# A helical minibinder against TsaE from Snodgrassella

The target is the Snodgrassella protein TsaE, which takes part in making threonylcarbamoyladenosine, a modified nucleoside in tRNA.

Target sequence: MPASKIREFFLAGENNTLQLSKRFAQHISSPLIIWLEGDLGAGKTTFTRGLLNALGYNGAVKSPTYNIVETYSFNGFNLNHFDLYRFQSPEEWLDAGLDELITADSINLIEWPQLGGDLAPPADIILNITISSSGRTVQINAVTAHGINILNKIIE

Starting binder, 85 residues: MRRRQLRARIEHIIKKIKDRAQGRPLTPEEEEIIAEIREIAEAAEYETPEELLERLREVARRYPEFRELIEKTIETIEFLAEMMR

In silico complex, binder last:
Amino acid sequence: MPASKIREFFLAGENNTLQLSKRFAQHISSPLIIWLEGDLGAGKTTFTRGLLNALGYNGAVKSPTYNIVETYSFNGFNLNHFDLYRFQSPEEWLDAGLDELITADSINLIEWPQLGGDLAPPADIILNITISSSGRTVQINAVTAHGINILNKIIE
Amino acid sequence: MRRRQLRARIEHIIKKIKDRAQGRPLTPEEEEIIAEIREIAEAAEYETPEELLERLREVARRYPEFRELIEKTIETIEFLAEMMR
């Protein structure tokens, strides 16, 4: 495994989150696993909506807490938005057939990834969004070579 | 891929076979395949992933009715293993 790379950004408001989403949209490529970490209300779904919007999706975006996954189709790839919040055990990842969504043509955003245990796919990039007194701090931990390449392009 | 992750995915083939039966009694062939797949899953403790996948391919060749289901699982395992490299 290559050494990880970590960067932090302060996001003063929603526009800053949307700008970060646009930078991701410009540089991500399938296959990709992004873990979205942070408490309820931290901004995980706002980031996801910004990313989907920058990729050309203009509909409503909500976390699929009850449905587990929502899939958005684009030219050349699918984006799968997972929310594992309601998992009772990691085995639900297999029981819900989620392995089948992880393909060479998939970009995958996983909220509450820890609830999938070691059955949820490992991250290329971990986004940890923390509420601060005047906005959000996002920590981007790029774990794989693919994740590091994307992060390098984002920070250029 | 860790041995536990590999074992869980191989064992999940058993669940897929049972789900396909939709509550009817399993055929002798289905019981035989399940027993073979369980043996392969248990071997994850001491065989390499490559050895286990080749044994799964042998099962797929012997039981054409289940070949597509088993081969799809092999492809998923191989893809996830590549992502972890």

The site on the target includes a helical stretch bearing Leu94, Asp95, Asp99 and Glu100, the strand residue Ile33, and loops around Pro31, Ile102 to Ala104, and Asp118 to Pro122. The binder meets it with helices 1 and 4. Each trial makes substitutions in the current lead, the best design up to that point, and is compared with it. All structures and outcomes here are predictions from a model, and none has been checked by experiment.

## Helix 1 and the target's acidic residues

Q: Would the R9V variant be preferred over the starting design for engaging the target?

A: No, the starting design is predicted to bind far better. The binder's Arg9 packs on the target's Leu94, forms a salt bridge with Asp99 and hydrogen bonds to the backbone of Leu119. With valine, the model cannot place the binder reliably. A short, nonpolar side chain can supply neither the charge nor the hydrogen bond, which probably explains the loss.

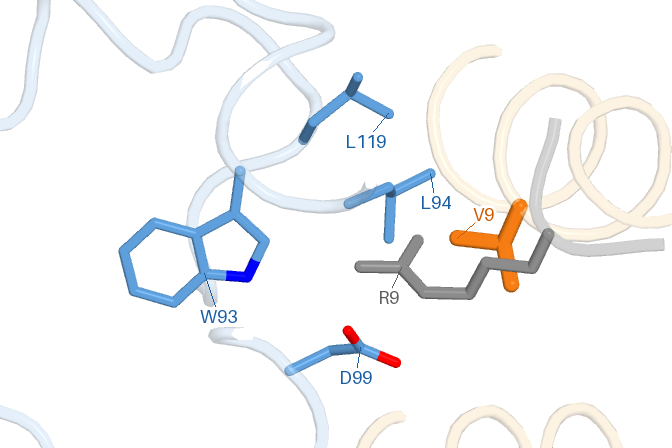
R9V near the target's Leu94, Asp99 and Leu119, with the old side chain gray, the new one orange and target residues blue. Dashes in these pictures mark polar contacts in a single prediction; some don't hold up in repeat predictions, and the text doesn't count them.

Q: Is R9N harmful or helpful?

A: Harmful, apparently: predicted binding is weaker, and again the binder's placement is uncertain. Asparagine can donate hydrogen bonds, but it is neutral and much shorter than arginine. Polarity alone seems insufficient to link the target's Asp99 and Leu119.

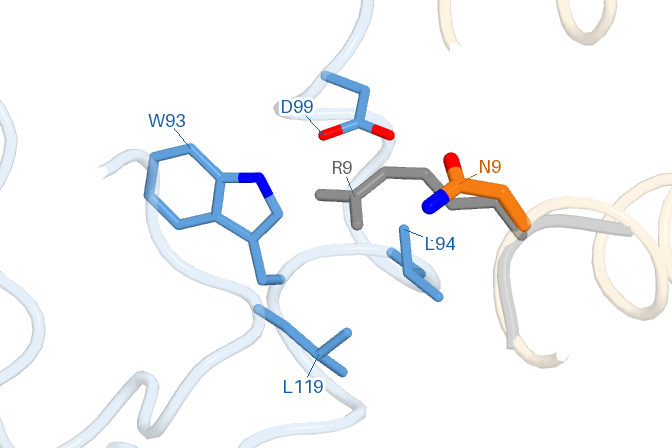
R9N laid onto the earlier design's pose, beside the target's Leu94, Asp99 and Leu119.

Q: Does A8R leave binding intact?

A: Yes, predicted binding is essentially untouched. The binder's Ala8 only grazes the target's Leu94 and Leu119. Arginine packs on Leu119 and forms salt bridges with Glu91 and Asp118. These bring no clear benefit, perhaps because exposed charge pairs barely repay the cost of shedding water and fixing a flexible side chain. Ala8 stays.

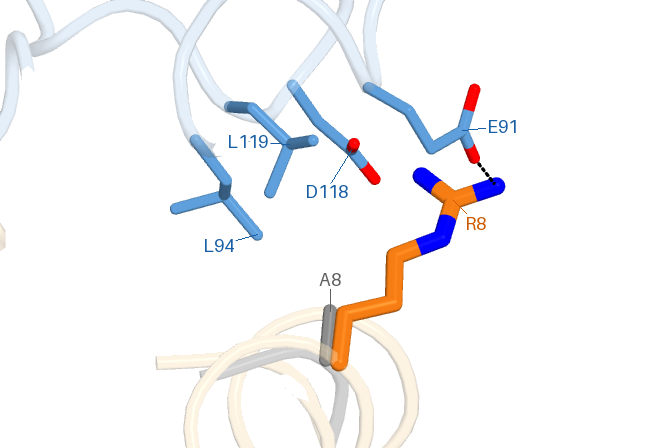
A8R with the target's Glu91, Leu94, Asp118 and Leu119.

Q: Can the Q5K variant out-bind the current lead?

A: No, it is predicted to fall far short. The binder's Gln5, in helix 1, packs on the target's Asp118 and hydrogen bonds to its backbone. With lysine, no dependable binding arrangement emerges. A positive charge might look attractive beside an aspartate, but the existing bond is to the backbone, and glutamine's amide may fit it in a way lysine cannot.

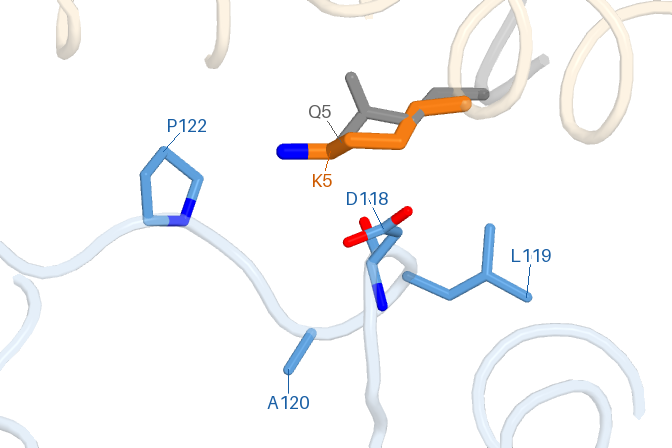
Q5K beside the target's Asp118, Leu119, Ala120 and Pro122.

## Helix 4 and the nonpolar patch

Q: Would the L80G variant be favored over the current lead?

A: No, the current lead is predicted to bind far better. The binder's Leu80 rests on the target's Ile102, whereas the glycine variant has no well-defined position on the target. Glycine removes the nonpolar side chain and tends to destabilize helices, and either effect could contribute.

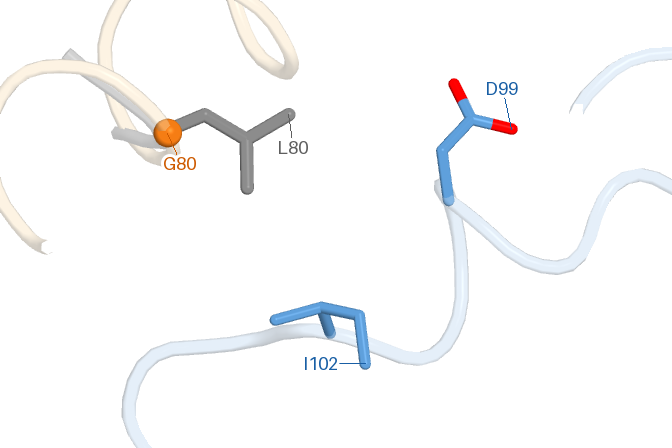
L80G near the target's Asp99 and Ile102.

Q: Is F79L a help or a hindrance?

A: A help, it seems: predicted binding improves, and F79L is carried forward. The binder's Leu79 packs on the same target residues as Phe79 did, namely Pro31, Ile102, Thr103 and Ala104. Elsewhere, the binder's Met83 gains the target's Leu32, while its Lys15 leaves Asp95 and its Leu80 leaves Ile102. These changes do not clearly explain the gain, though the smaller side chain may let helix 4 sit more comfortably.

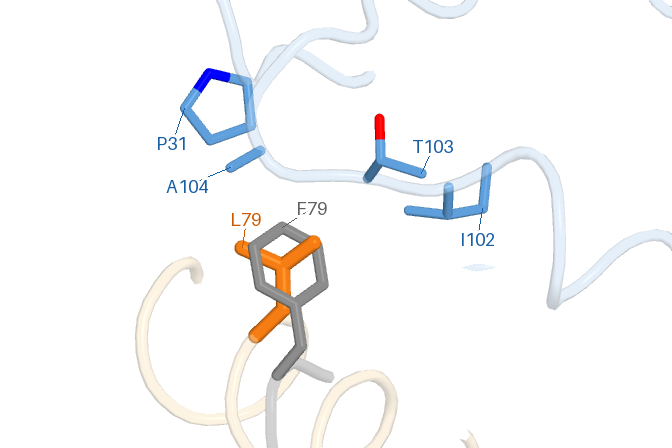
F79L against the target's Pro31, Ile102, Thr103 and Ala104.

Q: Does A8W/M83Y leave binding intact?

A: No, it greatly impairs predicted binding. In helix 1, Trp8 packs on the target's Leu119, which alanine only brushed. In helix 4, Met83 lay against the target's Pro31, Leu32 and Ile33; tyrosine keeps Ile33, reaches Pro122 and hydrogen bonds to Asp124. The binder's Leu79 also loses the target's Ala104. The rigid rings may fit poorly despite their new contacts, but neither substitution can be blamed individually.

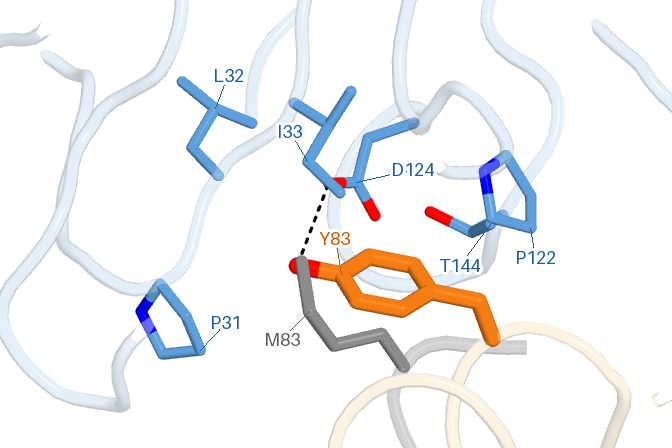
M83Y with the target's Pro31, Leu32, Ile33, Pro122 and Asp124.

Q: Can the L80M variant bind more tightly than the current lead?

A: No, the prediction is a tie. In the current lead, the binder's Leu80 packs on the target's Pro121, and methionine touches both Pro121 and Ile102. It appears to be an adequate nonpolar replacement, with its flexibility perhaps offsetting the added contact. Leu80 is retained.

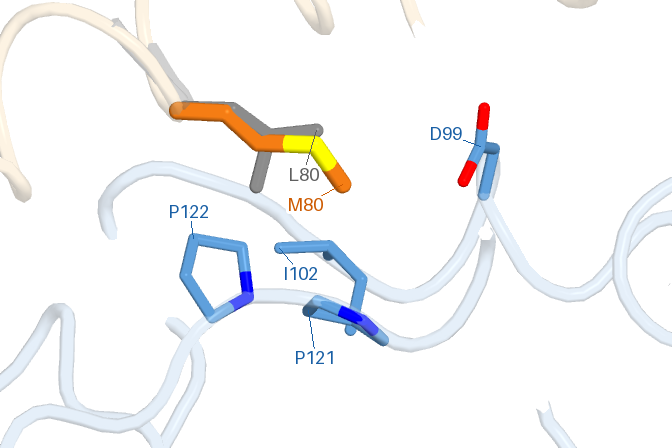
L80M near the target's Ile102, Pro121 and Pro122.

## Along helix 1

Q: Would the R2Y variant be preferred for engaging the target?

A: No; neither it nor the current lead is predicted to bind appreciably better. Position 2, at the start of helix 1, makes no lasting target contact as arginine or tyrosine, which probably explains the tolerance. The binder's Arg4 gains packing on the target's Asp118, and its Lys16 loses a salt bridge with Glu100. The substitution is not kept.

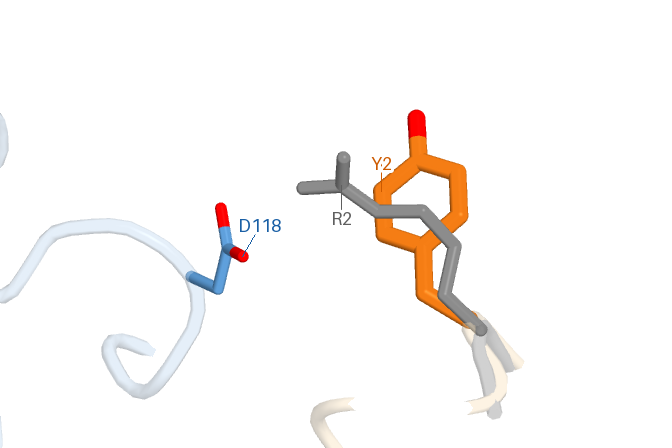
R2Y with the target's Asp118.

Q: Is R9Y harmful or helpful?

A: Harmful, according to the prediction. Tyrosine preserves Arg9's packing on the target's Leu94 and its hydrogen bond to the Leu119 backbone, and also packs on Leu119, but the salt bridge with Asp99 disappears. Nearby, the binder's Ala8 gains packing on Leu119, and its His12 and Lys15 engage Asp95. In helix 4, Thr76 loses the target's Asp99 and Leu79 loses Ala104. As with valine and asparagine, the missing positive charge is a likely cause.

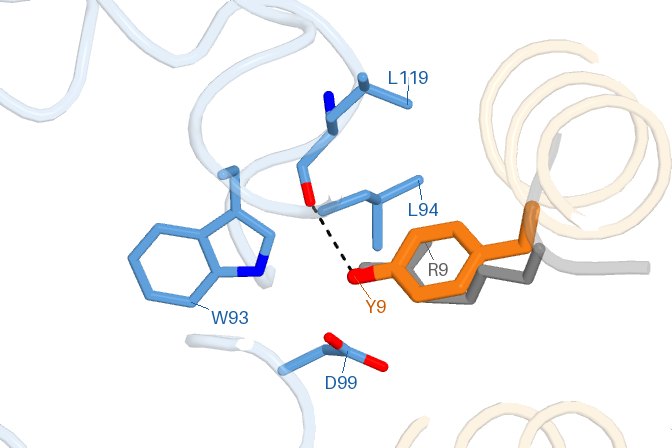
R9Y among the target's Trp93, Leu94, Asp99 and Leu119.

## The C-terminal turns of helix 4

Q: Does L79R/M83E preserve binding?

A: No, predicted binding is severely impaired, and the model finds no convincing way to seat the binder. Its Leu79 and Met83 had covered a largely nonpolar target surface including Pro31, Leu32, Ile33 and Ile102. Burying charges there would probably be costly, although the trial cannot separate the effects of the two substitutions.

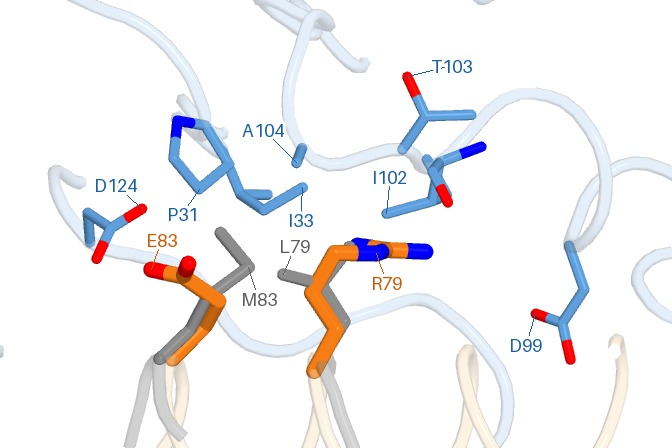
L79R/M83E laid onto the earlier design's pose, near the target's Pro31, Ile33, Ile102 and Asp124.

Q: Can the L80F variant out-bind the current lead?

A: Yes, it is predicted to, and it becomes the current lead. Where the binder's Leu80 packed on the target's Pro121, phenylalanine spans Ile102, Pro121 and Pro122, although the binder's Leu79 slips off Ala104. Aromatic rings often stack well on prolines. A broad, rigid face may cover this surface better than leucine or methionine can, while glycine leaves it bare.

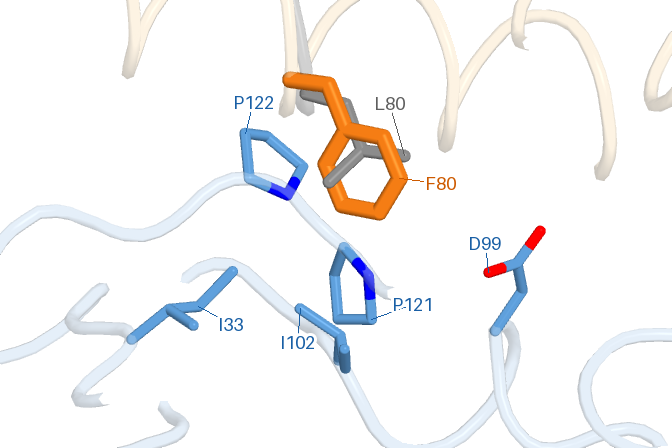
L80F against the target's Ile102, Pro121 and Pro122.

Q: Would the A81M/M84L variant be preferred over the current lead?

A: Yes, it is predicted to bind better, and both substitutions are carried forward. Binder position 81 has no persistent target contact before or after, and Leu84 packs on the target's Pro122 as methionine did. Between them, the binder's Met83 trades the target's Pro31 and Leu32 for Pro122. The end of the helix may settle more snugly, but the contacts offer no clear explanation, and neither substitution can take the credit alone.

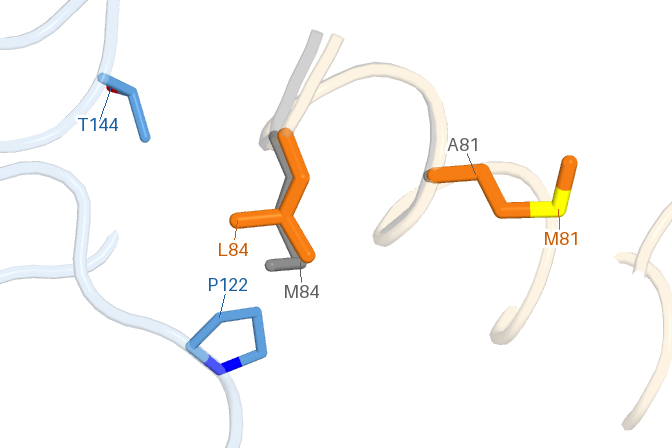
A81M/M84L with the target's Pro122 and Thr144.

Q: Is L79Q/M83V helpful or harmful?

A: Very harmful, by prediction. The binder's Leu79 packed on the target's Pro31, Ile102 and Thr103; glutamine keeps Thr103 and hydrogen bonds to the backbones of Glu100 and Ile102. Val83 abandons methionine's partners, Ile33 and Pro122, for Pro31, Ile102 and Thr103.

The whole binder shifts. Its His12 swaps a hydrogen bond to the target's Leu94 backbone for one to Asp95, and its Phe80 leaves Pro122 and gains Asp99. The new polar contacts seem a poor trade for the nonpolar fit, though the two substitutions' shares are unknown.

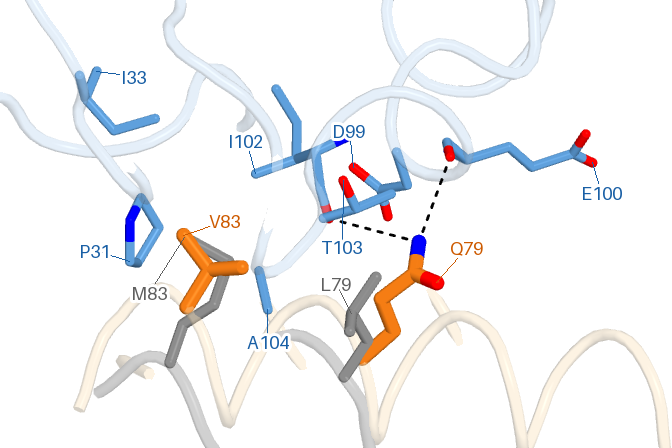
L79Q/M83V with the old binder laid onto the new pose, near the target's Pro31, Ile33, Glu100, Ile102 and Thr103.

## Helix 1 beside the target's Asp99

Q: With helix 4 now altered, does R9Y leave binding intact?

A: No, it again impairs predicted binding. Like Arg9, tyrosine packs on the target's Leu94 and Asp99 and bonds to the Leu119 backbone. It adds packing on Leu119 and a hydrogen bond to Trp93, but cannot form the salt bridge with Asp99. The binder's Lys72 gains the target's Glu100, while its Thr76 again loses Asp99. The repeated result suggests that extra neutral contacts do not replace the charge pair, and Arg9 stays.

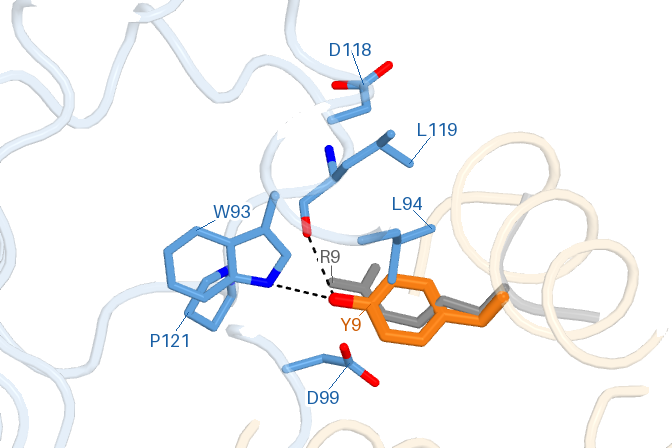
R9Y with the target's Trp93, Leu94, Asp99 and Leu119.

## What this target wants from a binder

The best design overall carries F79L/L80F/A81M/M84L. It is predicted to bind far better than the starting design, with a confidently modelled interface.

Final sequence: MRRRQLRARIEHIIKKIKDRAQGRPLTPEEEEIIAEIREIAEAAEYETPEELLERLREVARRYPEFRELIEKTIETIELFMEMLR

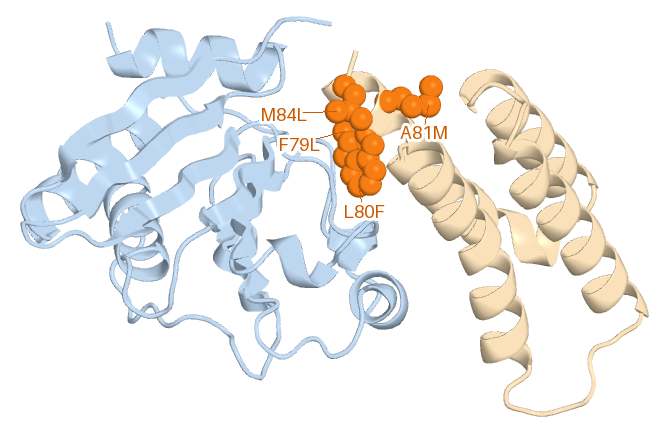
The whole final complex, with the target pale blue, the binder pale orange and side chains that differ from the start as orange spheres.

On helix 1, the predictions favor specific polar side chains. Binder position 9 wants arginine, linking the target's Asp99 to the Leu119 backbone. Position 5 favors glutamine over lysine, and in the best design it bonds to the backbones of the target's Asp118 and Ala120. The binder's Arg4, His12, Lys15 and Thr76 also meet the target, but were never varied.

On helix 4, the predictions favor nonpolar side chains of suitable shape: leucine at 79 against the target's Pro31, Ile102 and Thr103, phenylalanine at 80 against Pro121 and Pro122, and methionine at 83 against Ile33 and Pro122. Leucine at 84 also meets Pro122, and is favored as a pair with Met81.

The predictions argue against neutral replacements for the binder's Arg9, glycine at 80, the charged or polar pairings tried at 79 and 83, and large rings at 8 and 83 together. They also caution against adding contacts for their own sake, since new salt bridges and hydrogen bonds here often bring no predicted gain.